# Minibinder substitutions against a putative bacterial transposase

Target, a putative transposase from bacteria (possibly one domain of it): MAKRTRHATYNTNYHLVWCPKFRRPVLAGDVGKRLAELLPEYVRALDGEVIDLVVQPDHVHLFASFPPDLAISQIVYRLKGASARQLRKEFPHLKSRLPSLWTRSYYVGTAGNVSAATIQRYIDAQKGR

Starting binder: EKTARLYVEFDDDEKGLTQLPYMEDPFGNLPEEAMELFLRLAEVDDISEEKGNRELLEKALKEFKEAMKRLGYKVEIEIYERKSQ

Folding the sequences together gives this model.
């Protein structure tokens, strides 16, 4: 993936983490696979690019870049809203078992240099459990 | 010493989509142990909201701040009070 070399505008790199309501492990199996298909589409609709995505049964790690002109709180709000709407439509047990799909909270890491090593460390830690 | 900010808003006016509490980490590399502490806090936030028990979350915030400090993070907590309208 080539970078522009002359003082080009850089998107901001984010490490976003959030979880289902009550940290319920509802992202296992088909739900998690579907979420992994949906989030990249929504990220692109917000003019962003997925760097990496790790879906665990009870939380999500999204490494993505976005243009700096959209507030991260709005990005997270839109990603959660769109995914909740679609997943609850496709998997009705997410409606009947939970008052909403996602907790309201999130973590954002904004260091700008989310390295491949940092991403790989999170991936390895998740697998090694 | 790494500093992260945790924003907490106590409000009862809307369901669902408020993004609180949230944590900003300018280093972007929160260790796995610290991430687990945040995820537990997020779970407690949901329980606190459902039960209408703000004291539960306030206690968890104190414990979170102390535990994060032991991992080398200073967590600055900003609390906002929002009116129910």
């Amino acid at each position: 993936m080539a970078k522009r070399t002359r003082h080009a505008t850089y998107n901001t790199n984010y490490h976003l983490v959030w979880c289902p309501k009550f940290r319920r492990p509802v992202l296992a199996g088909d739900v998690g696979k579907r979420l992994a298909e949906l989030l990249p589409e929504y990220v692109r609709a917000l003019d962003g690019e997925v760097i990496d995505l790790v879906v665990q049964p009870d939380h999500v790690h999204l490494f993505a870049s976005f243009p700096p002109d959209l507030a991260i709180s709005q990005i997270v709000y839109r990603l959660k809203g769109a995914s909740a709407r679609q997943l609850r439509k496709e998997f009705p047990h997410l409606k009947s078992r939970l008052p909403s799909l996602w907790t309201r909270s999130y973590y954002v890491g904004t260091a700008g240099n989310v390295s491949a090593a940092t991403i790989q460390r999170y991936i390895d830690a998740q697998k090694g459990r | 010493e790494k500093t992260a900010r945790l924003y907490v808003e106590f409000d009862d006016d809307e369901k669902g989509l408020t993004q609180l509490p949230y944590m900003e980490d300018p280093f972007g590399n929160l260790p796995e142990e610290a991430m687990e502490l945040f995820l537990r806090l997020a779970e407690v936030d949901d329980i606190s909201e459902e039960k209408g028990n703000r004291e539960l979350l306030e206690k968890a915030l104190k414990e979170f701040k102390e535990a994060m400090k032991r991992l080398g993070y200073k967590v600055e907590i900003e609390i906002y009070e929002r009116k129910s309208q």

All structures and outcomes here are computed rather than measured, so any effect on binding may be mistaken.

## Mutant 1

Q: What does p.Met23Asn do in the binder's second strand?

A: Predicted affinity falls. Met23 lies against target Tyr107 and makes backbone hydrogen bonds with target Tyr106 and Val108. Asn23 holds no steady contact, and the binder shifts, making new contacts through residues 27 to 29. A short polar side chain probably anchors this strand poorly.

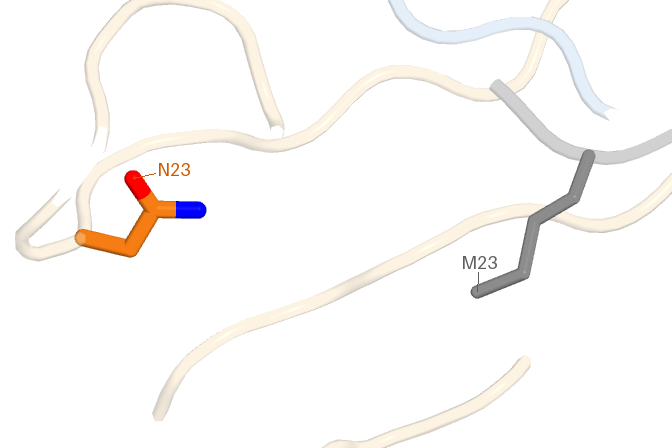
p.Met23Asn, with the old binder laid onto the new pose, shows the old side chain in gray and the new in orange, with no target residues (blue elsewhere) near enough to draw. Dashes in these pictures mark polar contacts in a single prediction; the text counts only contacts that most of the models share.

## Mutant 2

Q: How does p.Asp46Glu fare in the binder's first helix?

A: Predicted affinity falls sharply, and no reliable pose emerges. Asp46 nestles against target Lys21, Phe22 and Thr103, forming a salt bridge to the lysine and hydrogen bonds to the threonine and the phenylalanine's backbone. Glutamate keeps the charge, but its extra carbon may overshoot these partners.

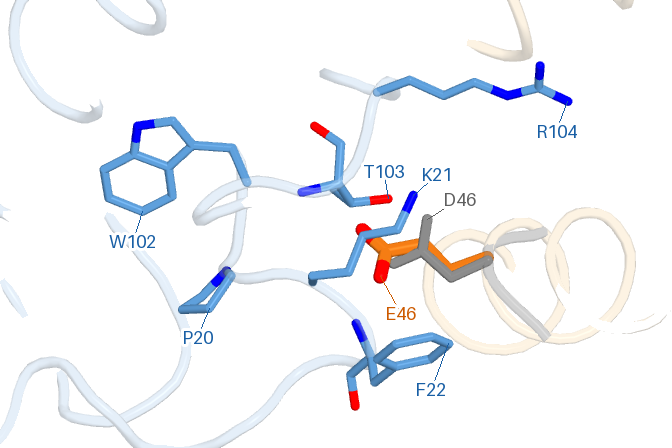
p.Asp46Glu, laid onto the parent's pose, near target Lys21, Phe22 and Thr103.

## Mutant 3

Q: What follows from p.Tyr22Lys in the second strand?

A: The substitution lowers predicted affinity. Lys22 rests on target Tyr106, as the binder's tyrosine does, and the mutant even adds contacts with target Ser105 and Thr110. The contacts do not explain the drop.

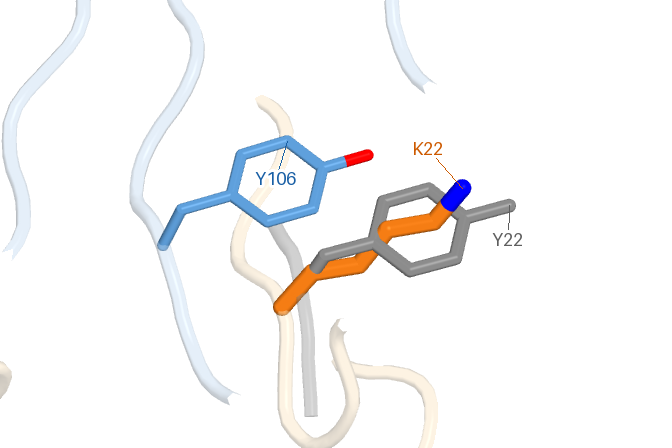
p.Tyr22Lys beside target Tyr106.

## Mutant 4

Q: What happens with p.Glu43Asp in the first helix?

A: There is a steep fall in predicted affinity, with no dependable pose. Glu43 lies along target Phe22 and Arg23. Aspartate carries the same charge on a shorter stem, which may not reach far enough to cover them.

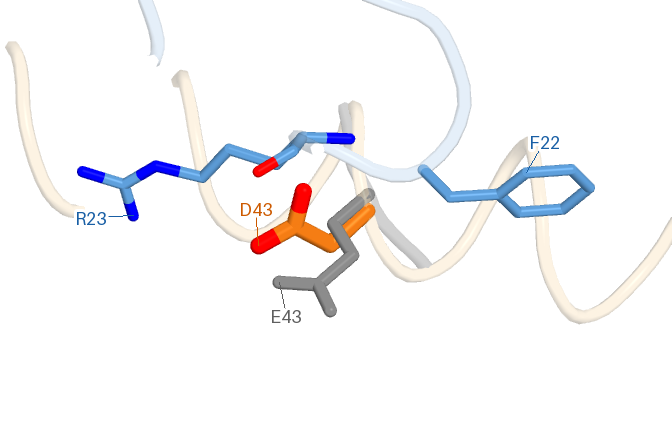
p.Glu43Asp, laid onto the parent's pose, near target Phe22 and Arg23.

## Mutant 5

Q: Back at position 46, what does p.Asp46Thr do?

A: Predicted affinity holds about level, and the parent stays. Thr46 still touches target Lys21, Phe22 and Thr103 and keeps the hydrogen bond to the Phe22 backbone. It gives up the salt bridge and the bond to Thr103, suggesting that a compact polar shape matters more than charge.

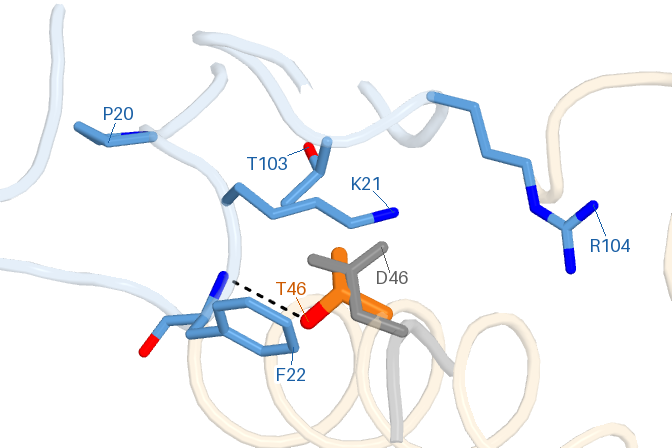
p.Asp46Thr among target Lys21, Phe22 and Thr103.

## Mutant 6

Q: One helical turn further on, how does p.Glu50Trp fare?

A: Predicted affinity falls a long way, and the binder cannot be placed with confidence. Glu50 leans on target Phe22. Tryptophan could in principle stack on that ring, but may be too bulky where binder residues 43, 46 and 47 already gather.

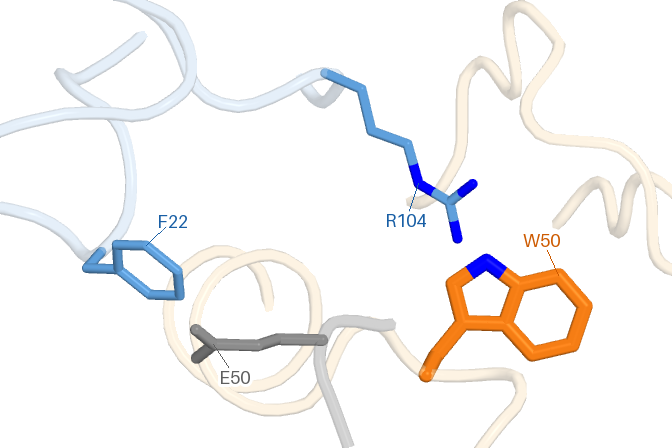
p.Glu50Trp, laid onto the parent's pose, near target Phe22 and Arg104.

## Mutant 7

Q: What comes of p.Phe38Val, earlier in the same helix?

A: A large fall in predicted affinity results, without a trustworthy pose. Phe38 presses against target Tyr106 and Tyr107. Valine is also hydrophobic, but it is smaller and less suited to helices, so it probably leaves a gap over this aromatic patch.

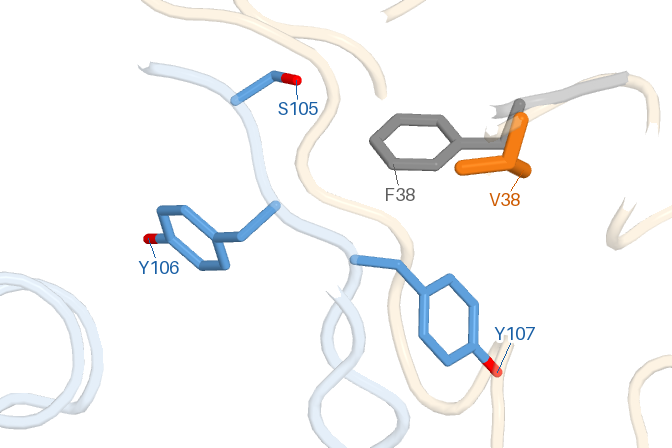
p.Phe38Val, laid onto the parent's pose, near target Ser105, Tyr106 and Tyr107.

## Mutant 8

Q: What does p.Phe27Glu do in the loop after the second strand?

A: Predicted affinity rises, and this mutant becomes the parent. Phe27 only grazes target Ala111, and Glu27 has no lasting target contact. The ring seems dispensable, but the contacts offer no reason for the gain.

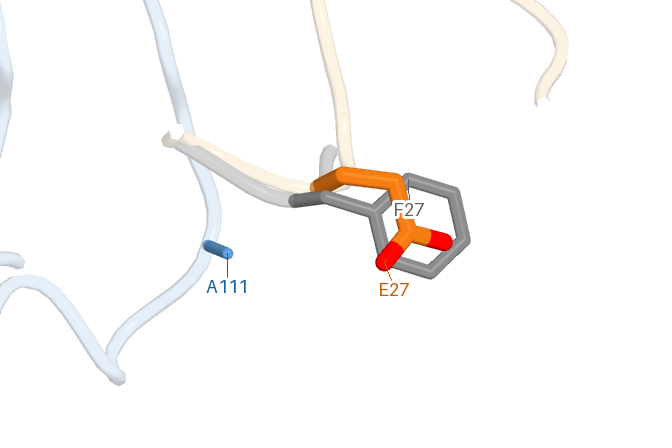
p.Phe27Glu near target Ala111.

## Mutant 9

Q: Returning to the strand, what about p.Met23Leu?

A: Predicted affinity hardly moves, so the parent keeps methionine. Leu23 preserves both the packing on target Tyr107 and the backbone bonds to target Tyr106 and Val108. Set beside the asparagine result, this suggests that a hydrophobic side chain helps hold the strands together.

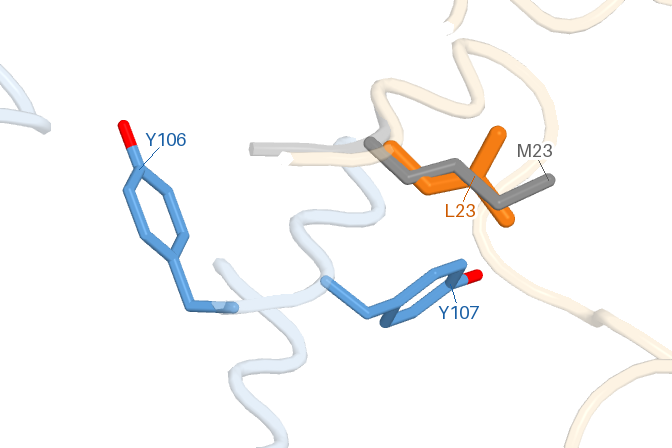
p.Met23Leu beside target Tyr106 and Tyr107.

## Mutant 10

Q: Next door, how does p.Tyr22Arg compare with the parent?

A: The two are about equal in predicted affinity, and tyrosine stays. In this parent, Tyr22 touches target Tyr106 and Val108. Arg22 keeps only the first, while binder Met35 picks up target Tyr122. Arginine's flat tip may mimic a ring better than lysine can, although the two were tried in different parents.

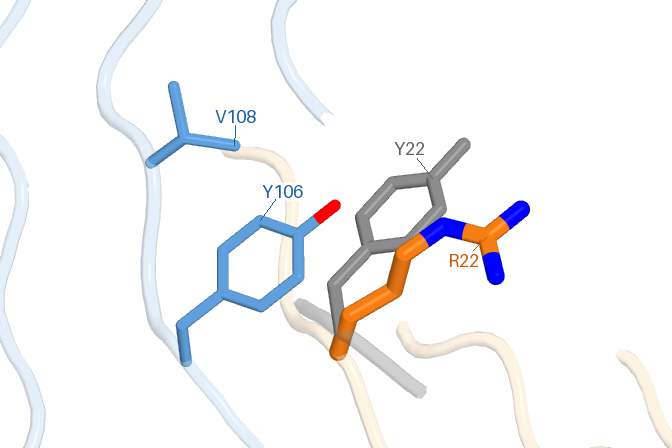
p.Tyr22Arg near target Tyr106 and Val108.

## Mutant 11

Q: What is the effect of p.Pro21Leu in the same strand?

A: A rise in predicted affinity makes this the new parent. Pro21 merely brushes target Ser105 and Tyr106. Leu21 packs against Ser105, hydrogen-bonds to it through its own backbone, and pairs with the Tyr106 backbone. Proline lacks an amide hydrogen, so replacing it plausibly extends the strand pairing. Binder Thr18, Pro26 and Glu32 also gain contacts, with target Arg104, Ala111 and Ala125 respectively.

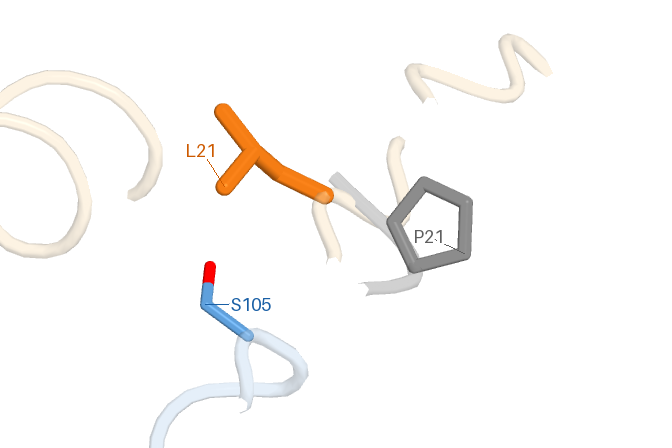
p.Pro21Leu beside target Ser105.

## Mutant 12

Q: What does p.Asp46Leu do in the first helix?

A: Predicted affinity falls heavily. Leu46 keeps none of aspartate's steady contacts with target Lys21, Phe22 and Thr103. Its side chain is larger and cannot hydrogen-bond, which fits the idea that this site prefers something short and polar.

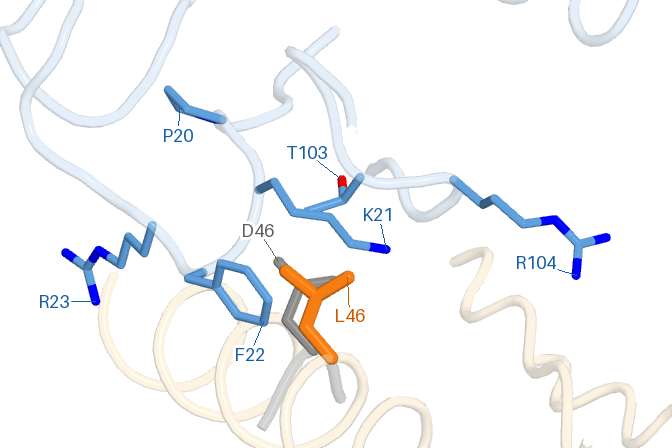
p.Asp46Leu near target Lys21, Phe22 and Thr103.

## Mutant 13

Q: In the loop again, how does p.Glu27Tyr fare?

A: Predicted affinity is essentially unchanged, and glutamate remains. Glu27 skims target Ala111 in this parent, while Tyr27 skims both Ala111 and Val114. Since an aromatic residue does about as well, the earlier gain is hard to credit to negative charge or ring removal alone.

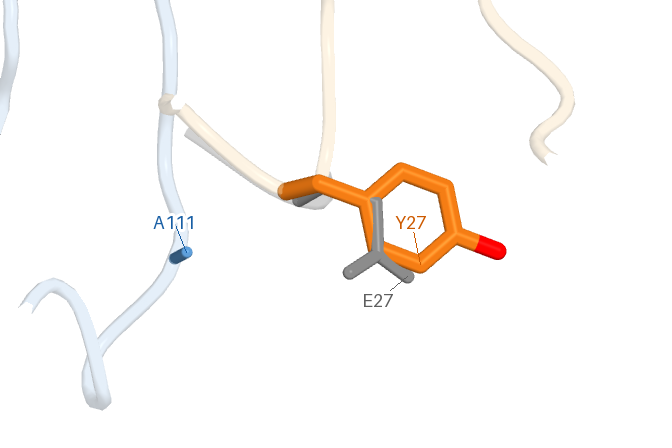
p.Glu27Tyr near target Ala111.

## Mutant 14

Q: What happens when p.Glu50Lys reverses a charge in the first helix?

A: Little changes in predicted affinity, so the parent stands. Lys50 rests on target Phe22 just as glutamate does, though binder Thr18 and Pro26 lose their contacts. A slim, flexible side chain of either charge appears to fit where tryptophan does not.

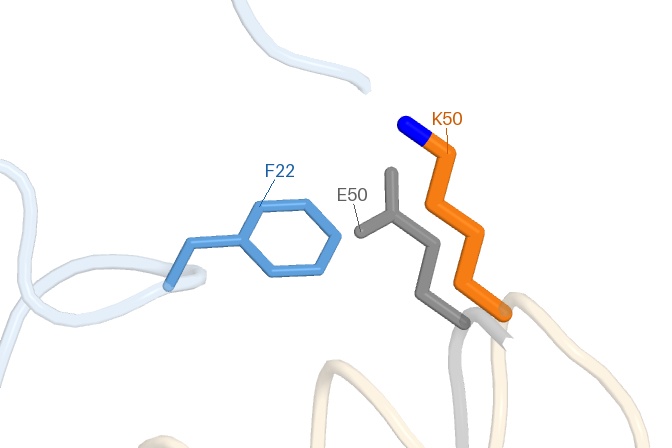
p.Glu50Lys beside target Phe22.

## Mutant 15

Q: What follows from p.Leu39Pro within that helix?

A: This brings a severe fall in predicted affinity. Pro39 retains leucine's contacts with target Arg23 and His59 and adds Cys19. However, binder Met35, a turn away, loses target Val17 and Tyr107. Proline interrupts helical hydrogen bonding, and the likely distortion seems to outweigh the new contacts.

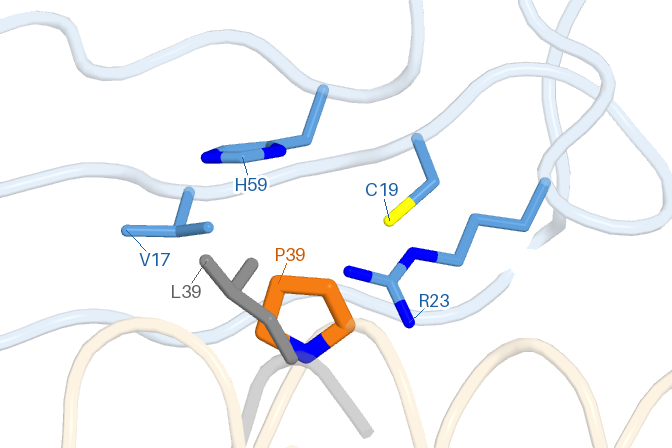
p.Leu39Pro near target Val17, Cys19, Arg23 and His59.

## Mutant 16

Q: How does p.Glu43Gln fare, a turn further along?

A: Predicted affinity stays about the same, and the substitution is not kept. Gln43 still lies along target Phe22 and Arg23 and adds a hydrogen bond to the Phe22 backbone, while binder Thr18 loses target Arg104. Taken with the aspartate result, this points to length mattering more than charge.

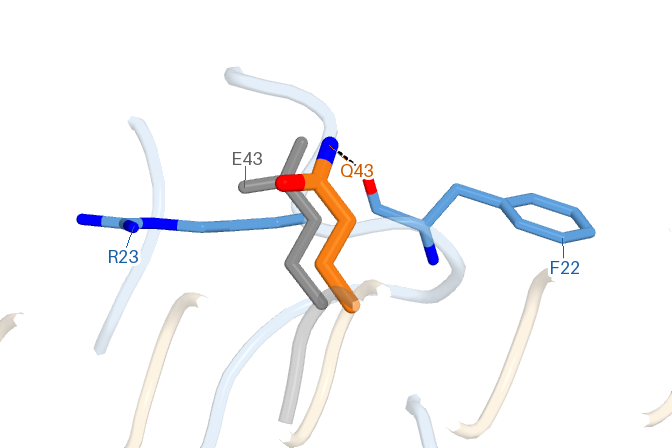
p.Glu43Gln beside target Phe22 and Arg23.

## The resulting design

The best design is mutant 11, carrying p.Pro21Leu and p.Phe27Glu. Its interface is modelled with confidence, and its predicted affinity is far above that of the starting binder.

Final binder: EKTARLYVEFDDDEKGLTQLLYMEDPEGNLPEEAMELFLRLAEVDDISEEKGNRELLEKALKEFKEAMKRLGYKVEIEIYERKSQ

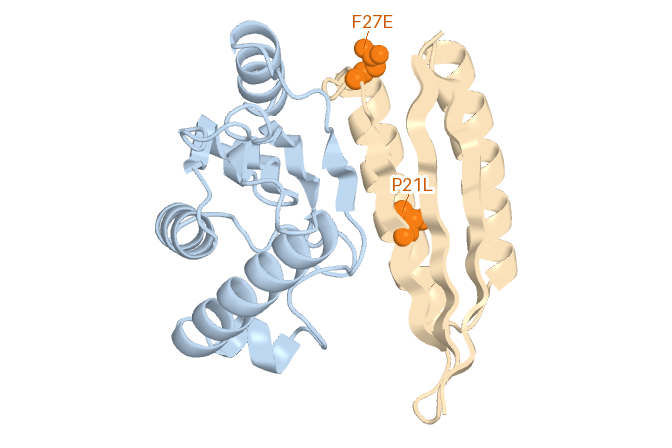
The whole final complex, with the target pale blue, the binder pale orange and the side chains changed from the start as orange spheres.

## What this target wants

The predictions favor a binder strand, residues 21 to 25, that pairs with the target's backbone from Tyr106 to Thr110. Position 21 does better with leucine than proline, probably because it frees a backbone donor. Position 23 suits a hydrophobic methionine or leucine, and position 22 takes tyrosine or arginine. In the loop, glutamate and tyrosine serve about equally at 27.

They also favor an unbroken helix, with a large hydrophobic residue such as phenylalanine at 38 against target Tyr106 and Tyr107, and leucine at 39. Around target Phe22, fit appears to outweigh charge: glutamate or glutamine at 43, short polar aspartate or threonine at 46, and flexible glutamate or lysine at 50.

The predictions argue against lysine at 22, asparagine at 23, valine at 38, proline at 39, a shortened side chain at 43, a longer or greasy one at 46, and tryptophan at 50.